Interviewer: The starting design is a 63-residue minibinder against a PemK/MazF family toxin from a type II toxin-antitoxin system of Actinomycetes.

Target: MTASEAAPAPWEIWHARFNFDDRGYKFRPVLVLACSQDGLLAAMITSASNKLSLPLDTPLEDWRAAGLTKASLVRVGRIALLPPTYLDTAGRIGRLSPHDAHRVSQTLAALPR

Starting design: MSKKEKIEELLEELIGKLQNIPGFEKENIENMSAEEYAKYYTPEALELLREFGKEYSKLLESQ

A model of the two together, with the target as the first chain:
């Protein structure tokens, strides 16, 4: 019960609120890269079956173990700095395997200039 | 210091520095045009993200 309300840690997957234009917002799964009192650094997660492929997409190999219900990828080209209050405190989905976290960190290390 | 402590310091540094980069704080990047999105990823923001990735990759390889 209380474990699902623990502070977010790097490589965890949470639902987080995103605002879009001036008409509303929605909760989406995000990968937590960092979280502090001052900000939540998060990368967007989306379905691996998405027809649109972006150069910095990192498909997750161990998505089931991470708590996701379908094959998913981390869209490293869509990183946001969000208010920490945008995390759904009851919305922790899981955590990337060390293998997938390493693959995402390598994609980050290779970001184009 | 331990490898975990180094990563924690880097995370705090990244958040602090990224908050000071104009445009990187935009919470609605999903809805940005391609031109707006390119401005959000300034060279400074990209360098900080690359450094984060490099340091975390080293930590994960050493475990």
């Amino acid at each position: 019960m209380t474990a699902s309300e623990a502070a977010p840690a790097p490589w965890e997957i949470w639902h987080a609120r995103f605002n879009f234009d001036d008409r509303g917002y929605k909760f989406r799964p995000v990968l937590v890269l960092a979280c502090s009192q001052d900000g939540l650094l998060a990368a967007m997660i989306t379905s691996a079956s998405n027809k649109l492929s972006l150069p910095l997409d990192t498909p997750l190999e161990d998505w089931r173990a991470a708590g996701l219900t379908k094959a998913s990828l981390v869209r490293v080209g869509r990183i946001a700095l969000l208010p920490p209050t945008y995390l759904d405190t009851a919305g922790r989905i899981g955590r990337l395997s060390p293998h997938d976290a390493h693959r995402v960190s390598q994609t980050l290390a290779a970001l184009p200039r | 210091m331990s490898k975990k402590e180094k990563i924690e310091e880097l995370l705090e540094e990244l958040i602090g520095k990224l908050q000071n980069i104009p445009g990187f704080e935009k919470e609605n990047i999903e809805n940005m045009s391609a031109e707006e999105y390119a401005k959000y990823y300034t060279p400074e923001a990209l360098e900080l993200l690359r450094e984060f990735g490099k340091e975390y990759s080293k930590l994960l390889e050493s475990q």

How does it sit?

Designer: The binder's first helix lies against target Ala34, Asp38 and Leu41. Its following loop and second helix run along target residues 77 to 81, and its third helix rests on the target's C-terminal helix. These structures, and every effect on binding, are computational judgments from a structure prediction model, not measurements.

Interviewer: What does changing binder lysine 26 to valine do?

Designer: The mutant scores level with the start. This loop residue only grazes the target, at Ala80 before and at Asn19 and Phe20 after. Binder Glu27 loses its hydrogen bonds at no evident cost. Only improvements are carried forward, so lysine stays.

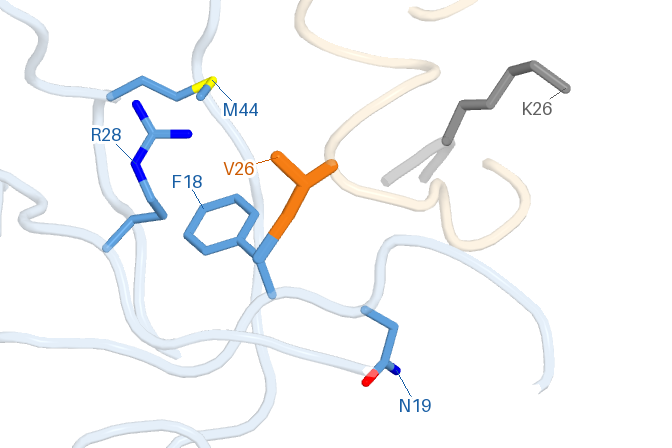
Lysine 26 to valine near target Phe18 and Asn19, the old binder overlaid on the new pose, with the old side chain gray, the new orange and target residues blue. These views use one predicted model apiece and draw its polar contacts as dashes; the text follows the consensus of the predictions, so the two can differ.

Interviewer: And glutamine 19 to histidine, in the first helix?

Designer: Computed binding holds steady. Histidine keeps the contact with target Leu81 but loses the hydrogen bond to the backbone of target Asp38, which suggests that bond is dispensable.

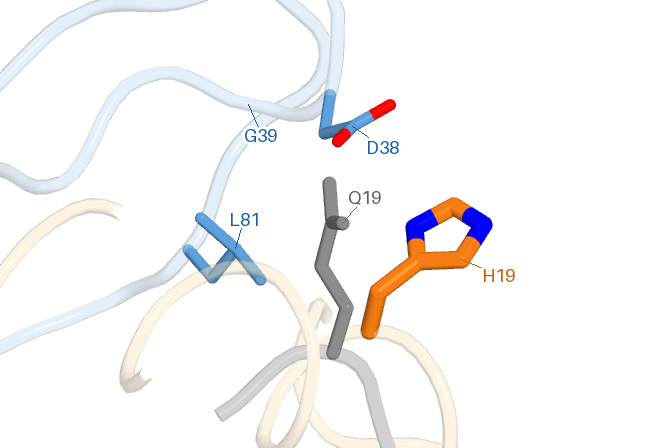
Glutamine 19 to histidine, with target Asp38, Gly39 and Leu81.

Interviewer: What about tyrosine 41 to alanine?

Designer: The predicted effect is negative. From the loop after the second helix, the tyrosine lies against target Ile79 and hydrogen-bonds to its backbone. Alanine has neither ring nor hydroxyl, a likely reason, though the mutant cannot be placed reliably.

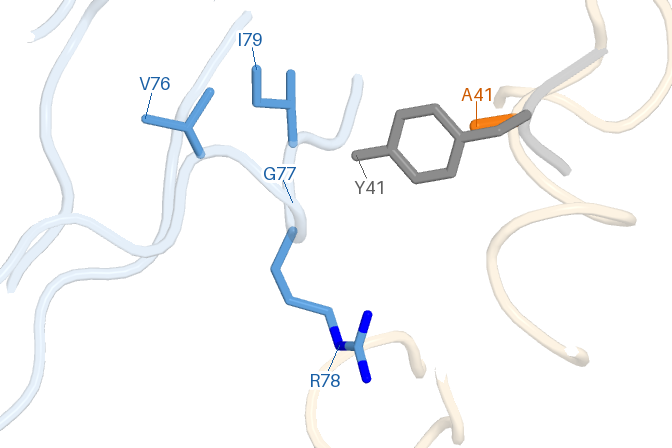
Tyrosine 41 to alanine, beside target Val76 to Ile79.

Interviewer: Glutamate 30 to proline?

Designer: It scores about the same. The binder loop gives up a salt bridge to target Arg28 and contact with Met44. New contacts elsewhere, including binder Phe24 against target Ile79, may compensate.

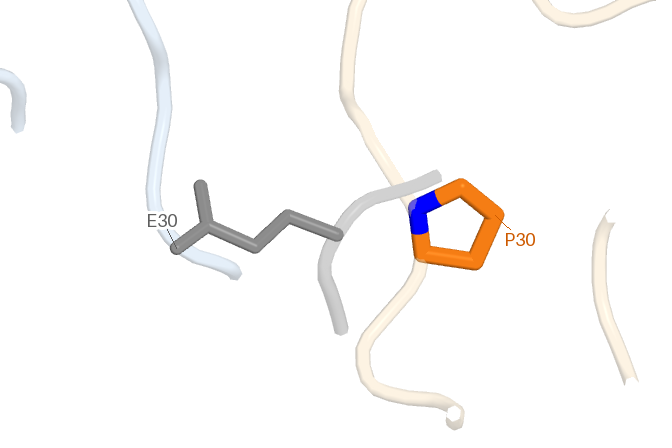
Glutamate 30 to proline, the old binder overlaid on the new pose, with no target residue near enough to draw.

Interviewer: How does glutamate 25 to proline fare?

Designer: Computed binding goes up. Glutamate only brushes target Leu81, whereas proline sits against target Ala80 and forms a backbone-to-backbone hydrogen bond with Leu81. Its ring restricts the backbone, which may hold the loop in a shape suited to that strand's edge. Binder Ile29 loses some packing, but this becomes the working design.

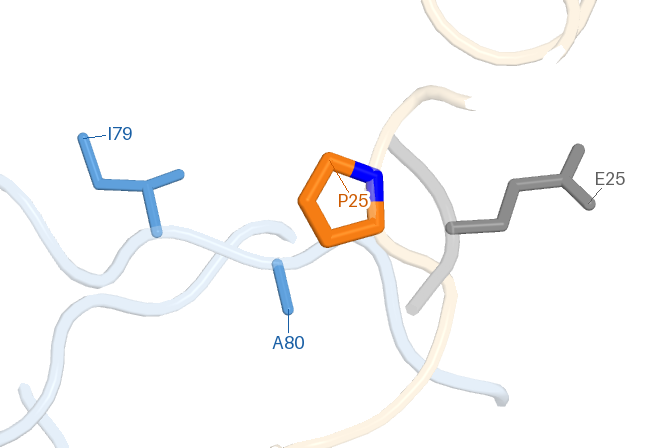
Glutamate 25 to proline near target Ile79 and Ala80, the old binder overlaid on the new pose.

Interviewer: What happens with glutamine 19 to lysine?

Designer: The predicted effect is neutral. A salt bridge to target Asp38 replaces the hydrogen bond to its backbone, while contact with target Leu81 remains. Opposite charges are also well satisfied by water, so pairing them may add little.

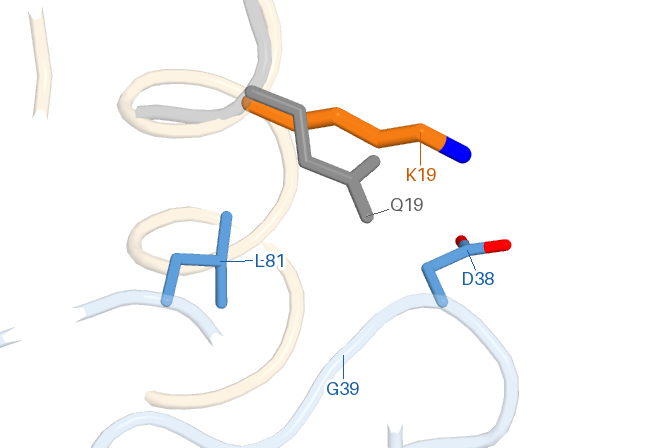
Glutamine 19 to lysine, with target Asp38, Gly39 and Leu81.

Interviewer: And serine 57 to alanine, in the third helix?

Designer: This mutant ties with the working design, so serine stays. Both side chains only skim target His102 and Ser105, and the hydroxyl appears to contribute little.

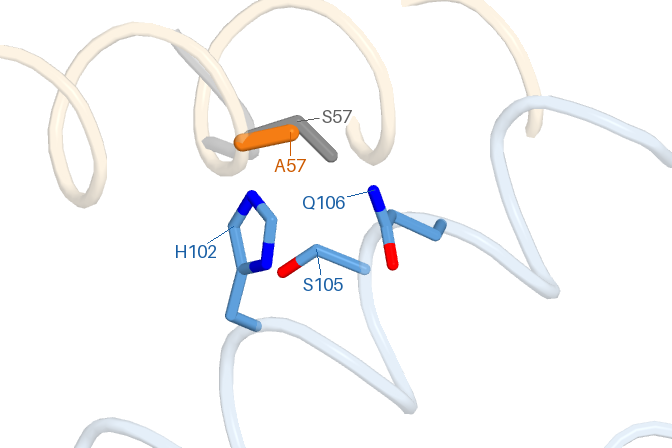
Serine 57 to alanine, facing target His102, Ser105 and Gln106.

Interviewer: Leucine 46 to methionine?

Designer: Computed binding is essentially unchanged. Early in the third helix, methionine keeps leucine's hydrophobic contact with target Leu111 and also reaches Pro112, with no apparent benefit.

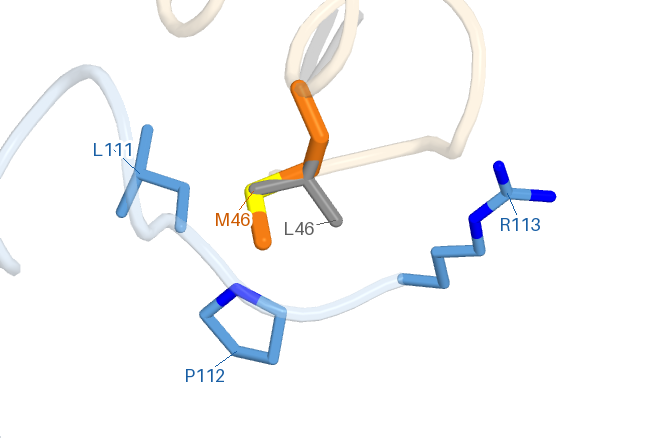
Leucine 46 to methionine, beside target Leu111, Pro112 and Arg113.

Interviewer: What about asparagine 28 to leucine, in the loop?

Designer: It scores on a par with the working design. Leucine trades a hydrogen bond to the backbone of target Arg17 for added packing against Ile79 and Ala80. Binder Tyr41 also loses a bond to target Val76, so gains and losses may cancel.

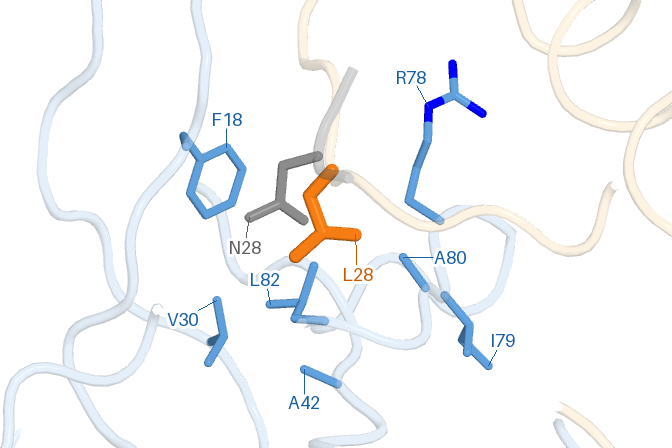
Asparagine 28 to leucine, among target Phe18, Ile79, Ala80 and Leu82.

Interviewer: And asparagine 28 to aspartate?

Designer: Again the predicted effect is neutral. Aspartate keeps touching target Phe18 but loses Leu82 and the Arg17 bond, so neither of those seems essential.

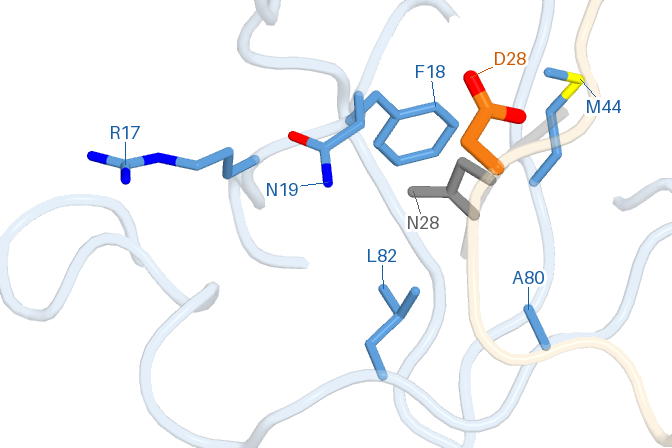
Asparagine 28 to aspartate, near target Arg17, Phe18 and Leu82.

Interviewer: What does arginine 50 to aspartate do?

Designer: Computed binding goes down sharply. From the third helix, arginine hydrogen-bonds to the backbone of target Leu111 and Pro112 and lies against Arg113. Aspartate might seem a good partner for that positive residue, but it is short and cannot donate those bonds. That is an inference, since the mutant has no dependable placement.

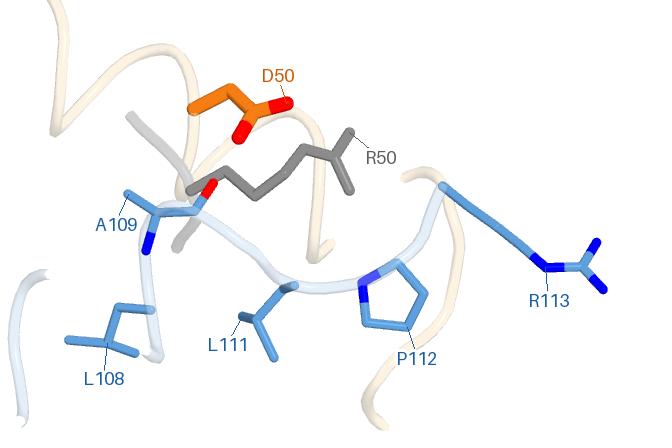
Arginine 50 to aspartate near target Leu111, Pro112 and Arg113, the mutant overlaid on the earlier pose.

Interviewer: How about glutamine 19 to histidine, now with binder Pro25 present?

Designer: It scores level once more. The contacts with target Asp38 go, and Leu81 remains the partner shared by glutamine, lysine and histidine.

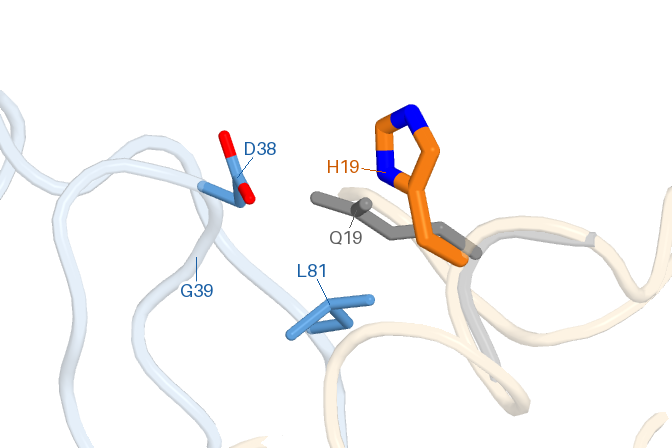
Glutamine 19 to histidine, beside target Asp38, Gly39 and Leu81.

Interviewer: Leucine 46 to isoleucine?

Designer: It scores above the working design and replaces it. Isoleucine actually touches target Leu111 less, so its own contacts don't explain the gain. Binder Arg50 shifts a backbone bond from target Pro112 to Ala109 and settles against that residue, so the benefit may be indirect.

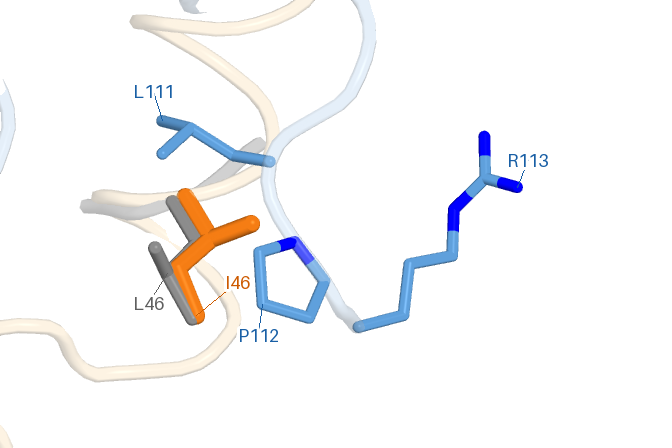
Leucine 46 to isoleucine, with target Leu111, Pro112 and Arg113.

Interviewer: And serine 57 to asparagine?

Designer: The predicted effect is negative. Asparagine gains a hydrogen bond to target His102, but binder Glu61 loses its own bond there, and binder Leu60 comes away from target Ala101 and His102. The larger side chain seems to displace its neighbours.

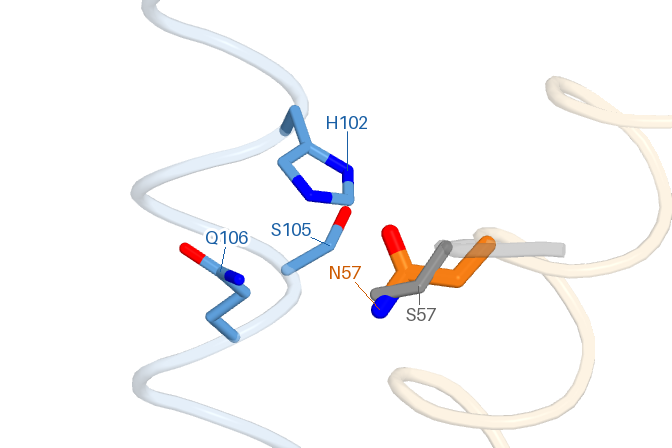
Serine 57 to asparagine, facing target His102, Ser105 and Gln106.

Interviewer: What happens with leucine 49 to alanine?

Designer: The mutant scores far below the working design. Leucine reaches from the third helix to bridge target Ile79 and Leu111. Alanine probably leaves a hole between these hydrophobic residues, although the prediction is too uncertain to show its contacts.

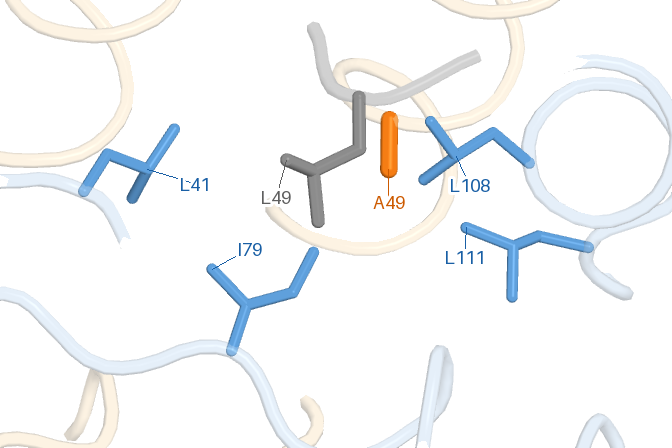
Leucine 49 to alanine, among target Leu41, Ile79, Leu108 and Leu111.

Interviewer: And serine 57 to alanine, now alongside binder Ile46?

Designer: This time computed binding goes up, and the change is kept. Like serine, alanine makes only glancing contact with target His102 and Ser105, while binder Ile46 now rests against target Pro112. The contacts don't clearly explain the gain, but a change's effect may depend on the surrounding sequence.

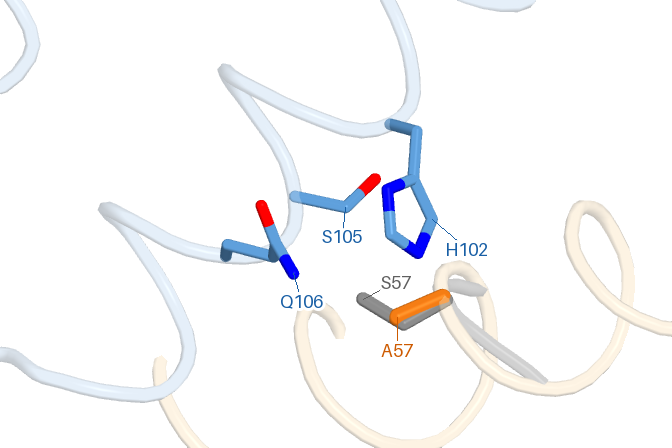
Serine 57 to alanine, near target His102, Ser105 and Gln106.

Interviewer: Glutamate 27 to isoleucine?

Designer: The predicted effect is positive, and isoleucine joins the working design. Hydrogen bonds to target Asn19 and Tyr86 give way to hydrophobic contact with Phe20. Binder Asn28 leaves target Arg17, bonds to Asn19 and pairs its backbone with those of Phe18 and Phe20. Covering the aromatic ring plausibly helps the two loops align.

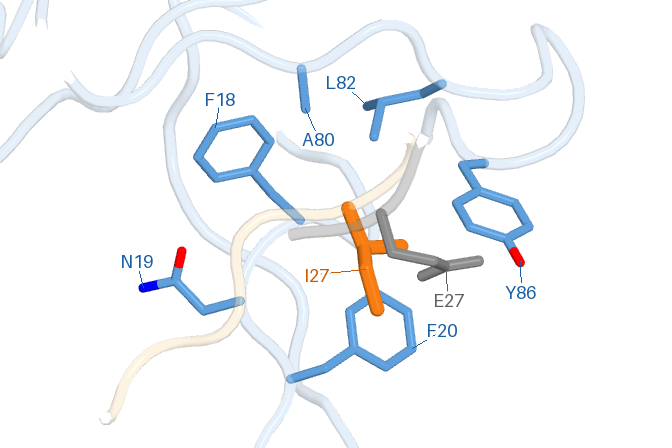
Glutamate 27 to isoleucine, with target Asn19, Phe20 and Tyr86.

Interviewer: What about isoleucine 29 to lysine?

Designer: Computed binding drops steeply. Isoleucine's backbone hydrogen-bonds to target Arg78, whereas lysine merely brushes target Phe18, Asn19 and Asp21. Binder Ile27 loses target Phe20, and binder Asn28 loses its backbone bond to target Phe18. A positive charge near Arg78 may push the loop out of position.

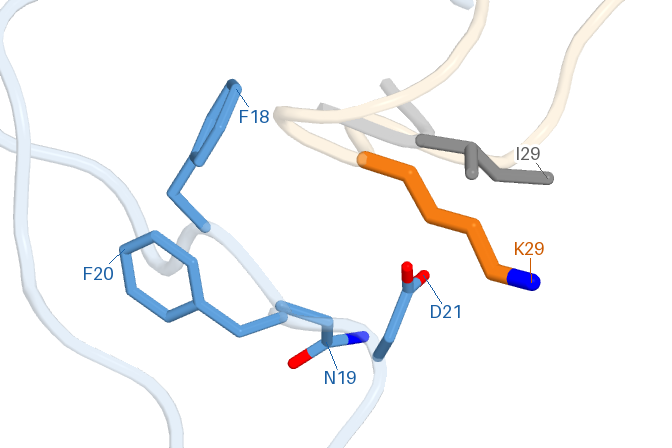
Isoleucine 29 to lysine, beside target Phe18 to Asp21.

Interviewer: And glutamate 30 to isoleucine?

Designer: It scores below the working design. Isoleucine removes a negative charge near target Asp21 and lies against Phe18 and Phe20, but the backbone bond to Phe20 disappears. Binder Ile27 and Asn28 lose contacts too, so disturbing the loop's pairing probably outweighs the new packing.

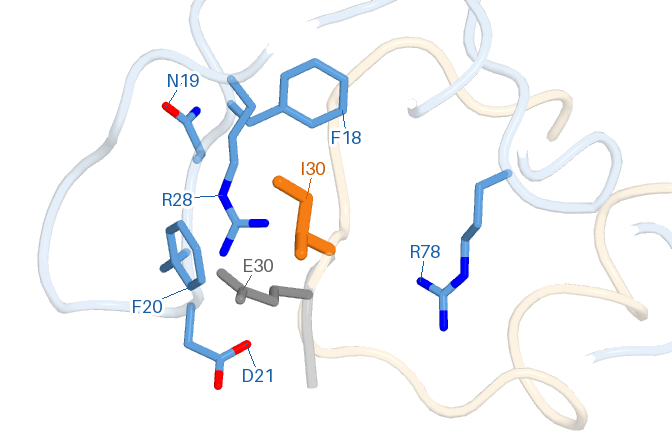
Glutamate 30 to isoleucine, near target Phe18, Phe20 and Asp21.

Interviewer: Which design comes out best overall?

Designer: The one combining glutamate 25 to proline, leucine 46 to isoleucine, serine 57 to alanine and glutamate 27 to isoleucine. It scores far above the start, and its interface is predicted with confidence.

Final design: MSKKEKIEELLEELIGKLQNIPGFPKINIENMSAEEYAKYYTPEAIELLREFGKEYAKLLESQ

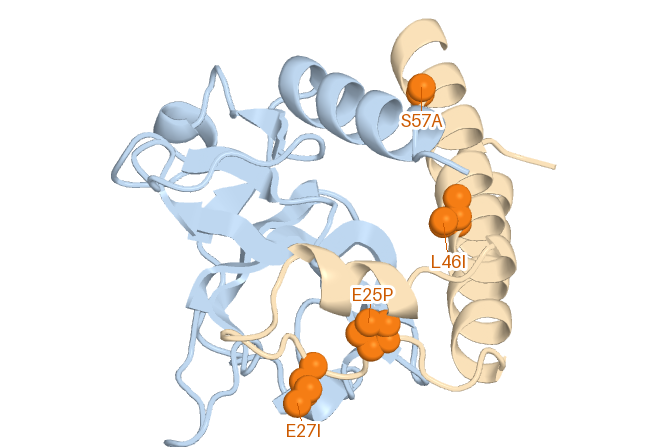
The final complex, target pale blue and binder pale orange, with side chains that differ from the start as orange spheres.

Interviewer: What does this target want from a binder?

Designer: The predictions favor three anchors on the binder: a substantial hydrophobic side chain at 49 between target Ile79 and Leu111, tyrosine at 41 bonding to the target backbone around Ile79, and arginine at 50 reaching the backbone near target Leu111. They also favor a loop that pairs backbone to backbone with the target, with proline at 25 and isoleucine at 27 against target Phe20. In the third helix, they prefer isoleucine at 46 together with a small alanine at 57.

Binder positions 19 and 28 look tolerant, though the evidence for both predates Ile27. The predictions argue against shortening the anchors, or placing lysine at 29, isoleucine at 30 or asparagine at 57. A new contact seems to be worth little when it costs the neighbouring residues theirs.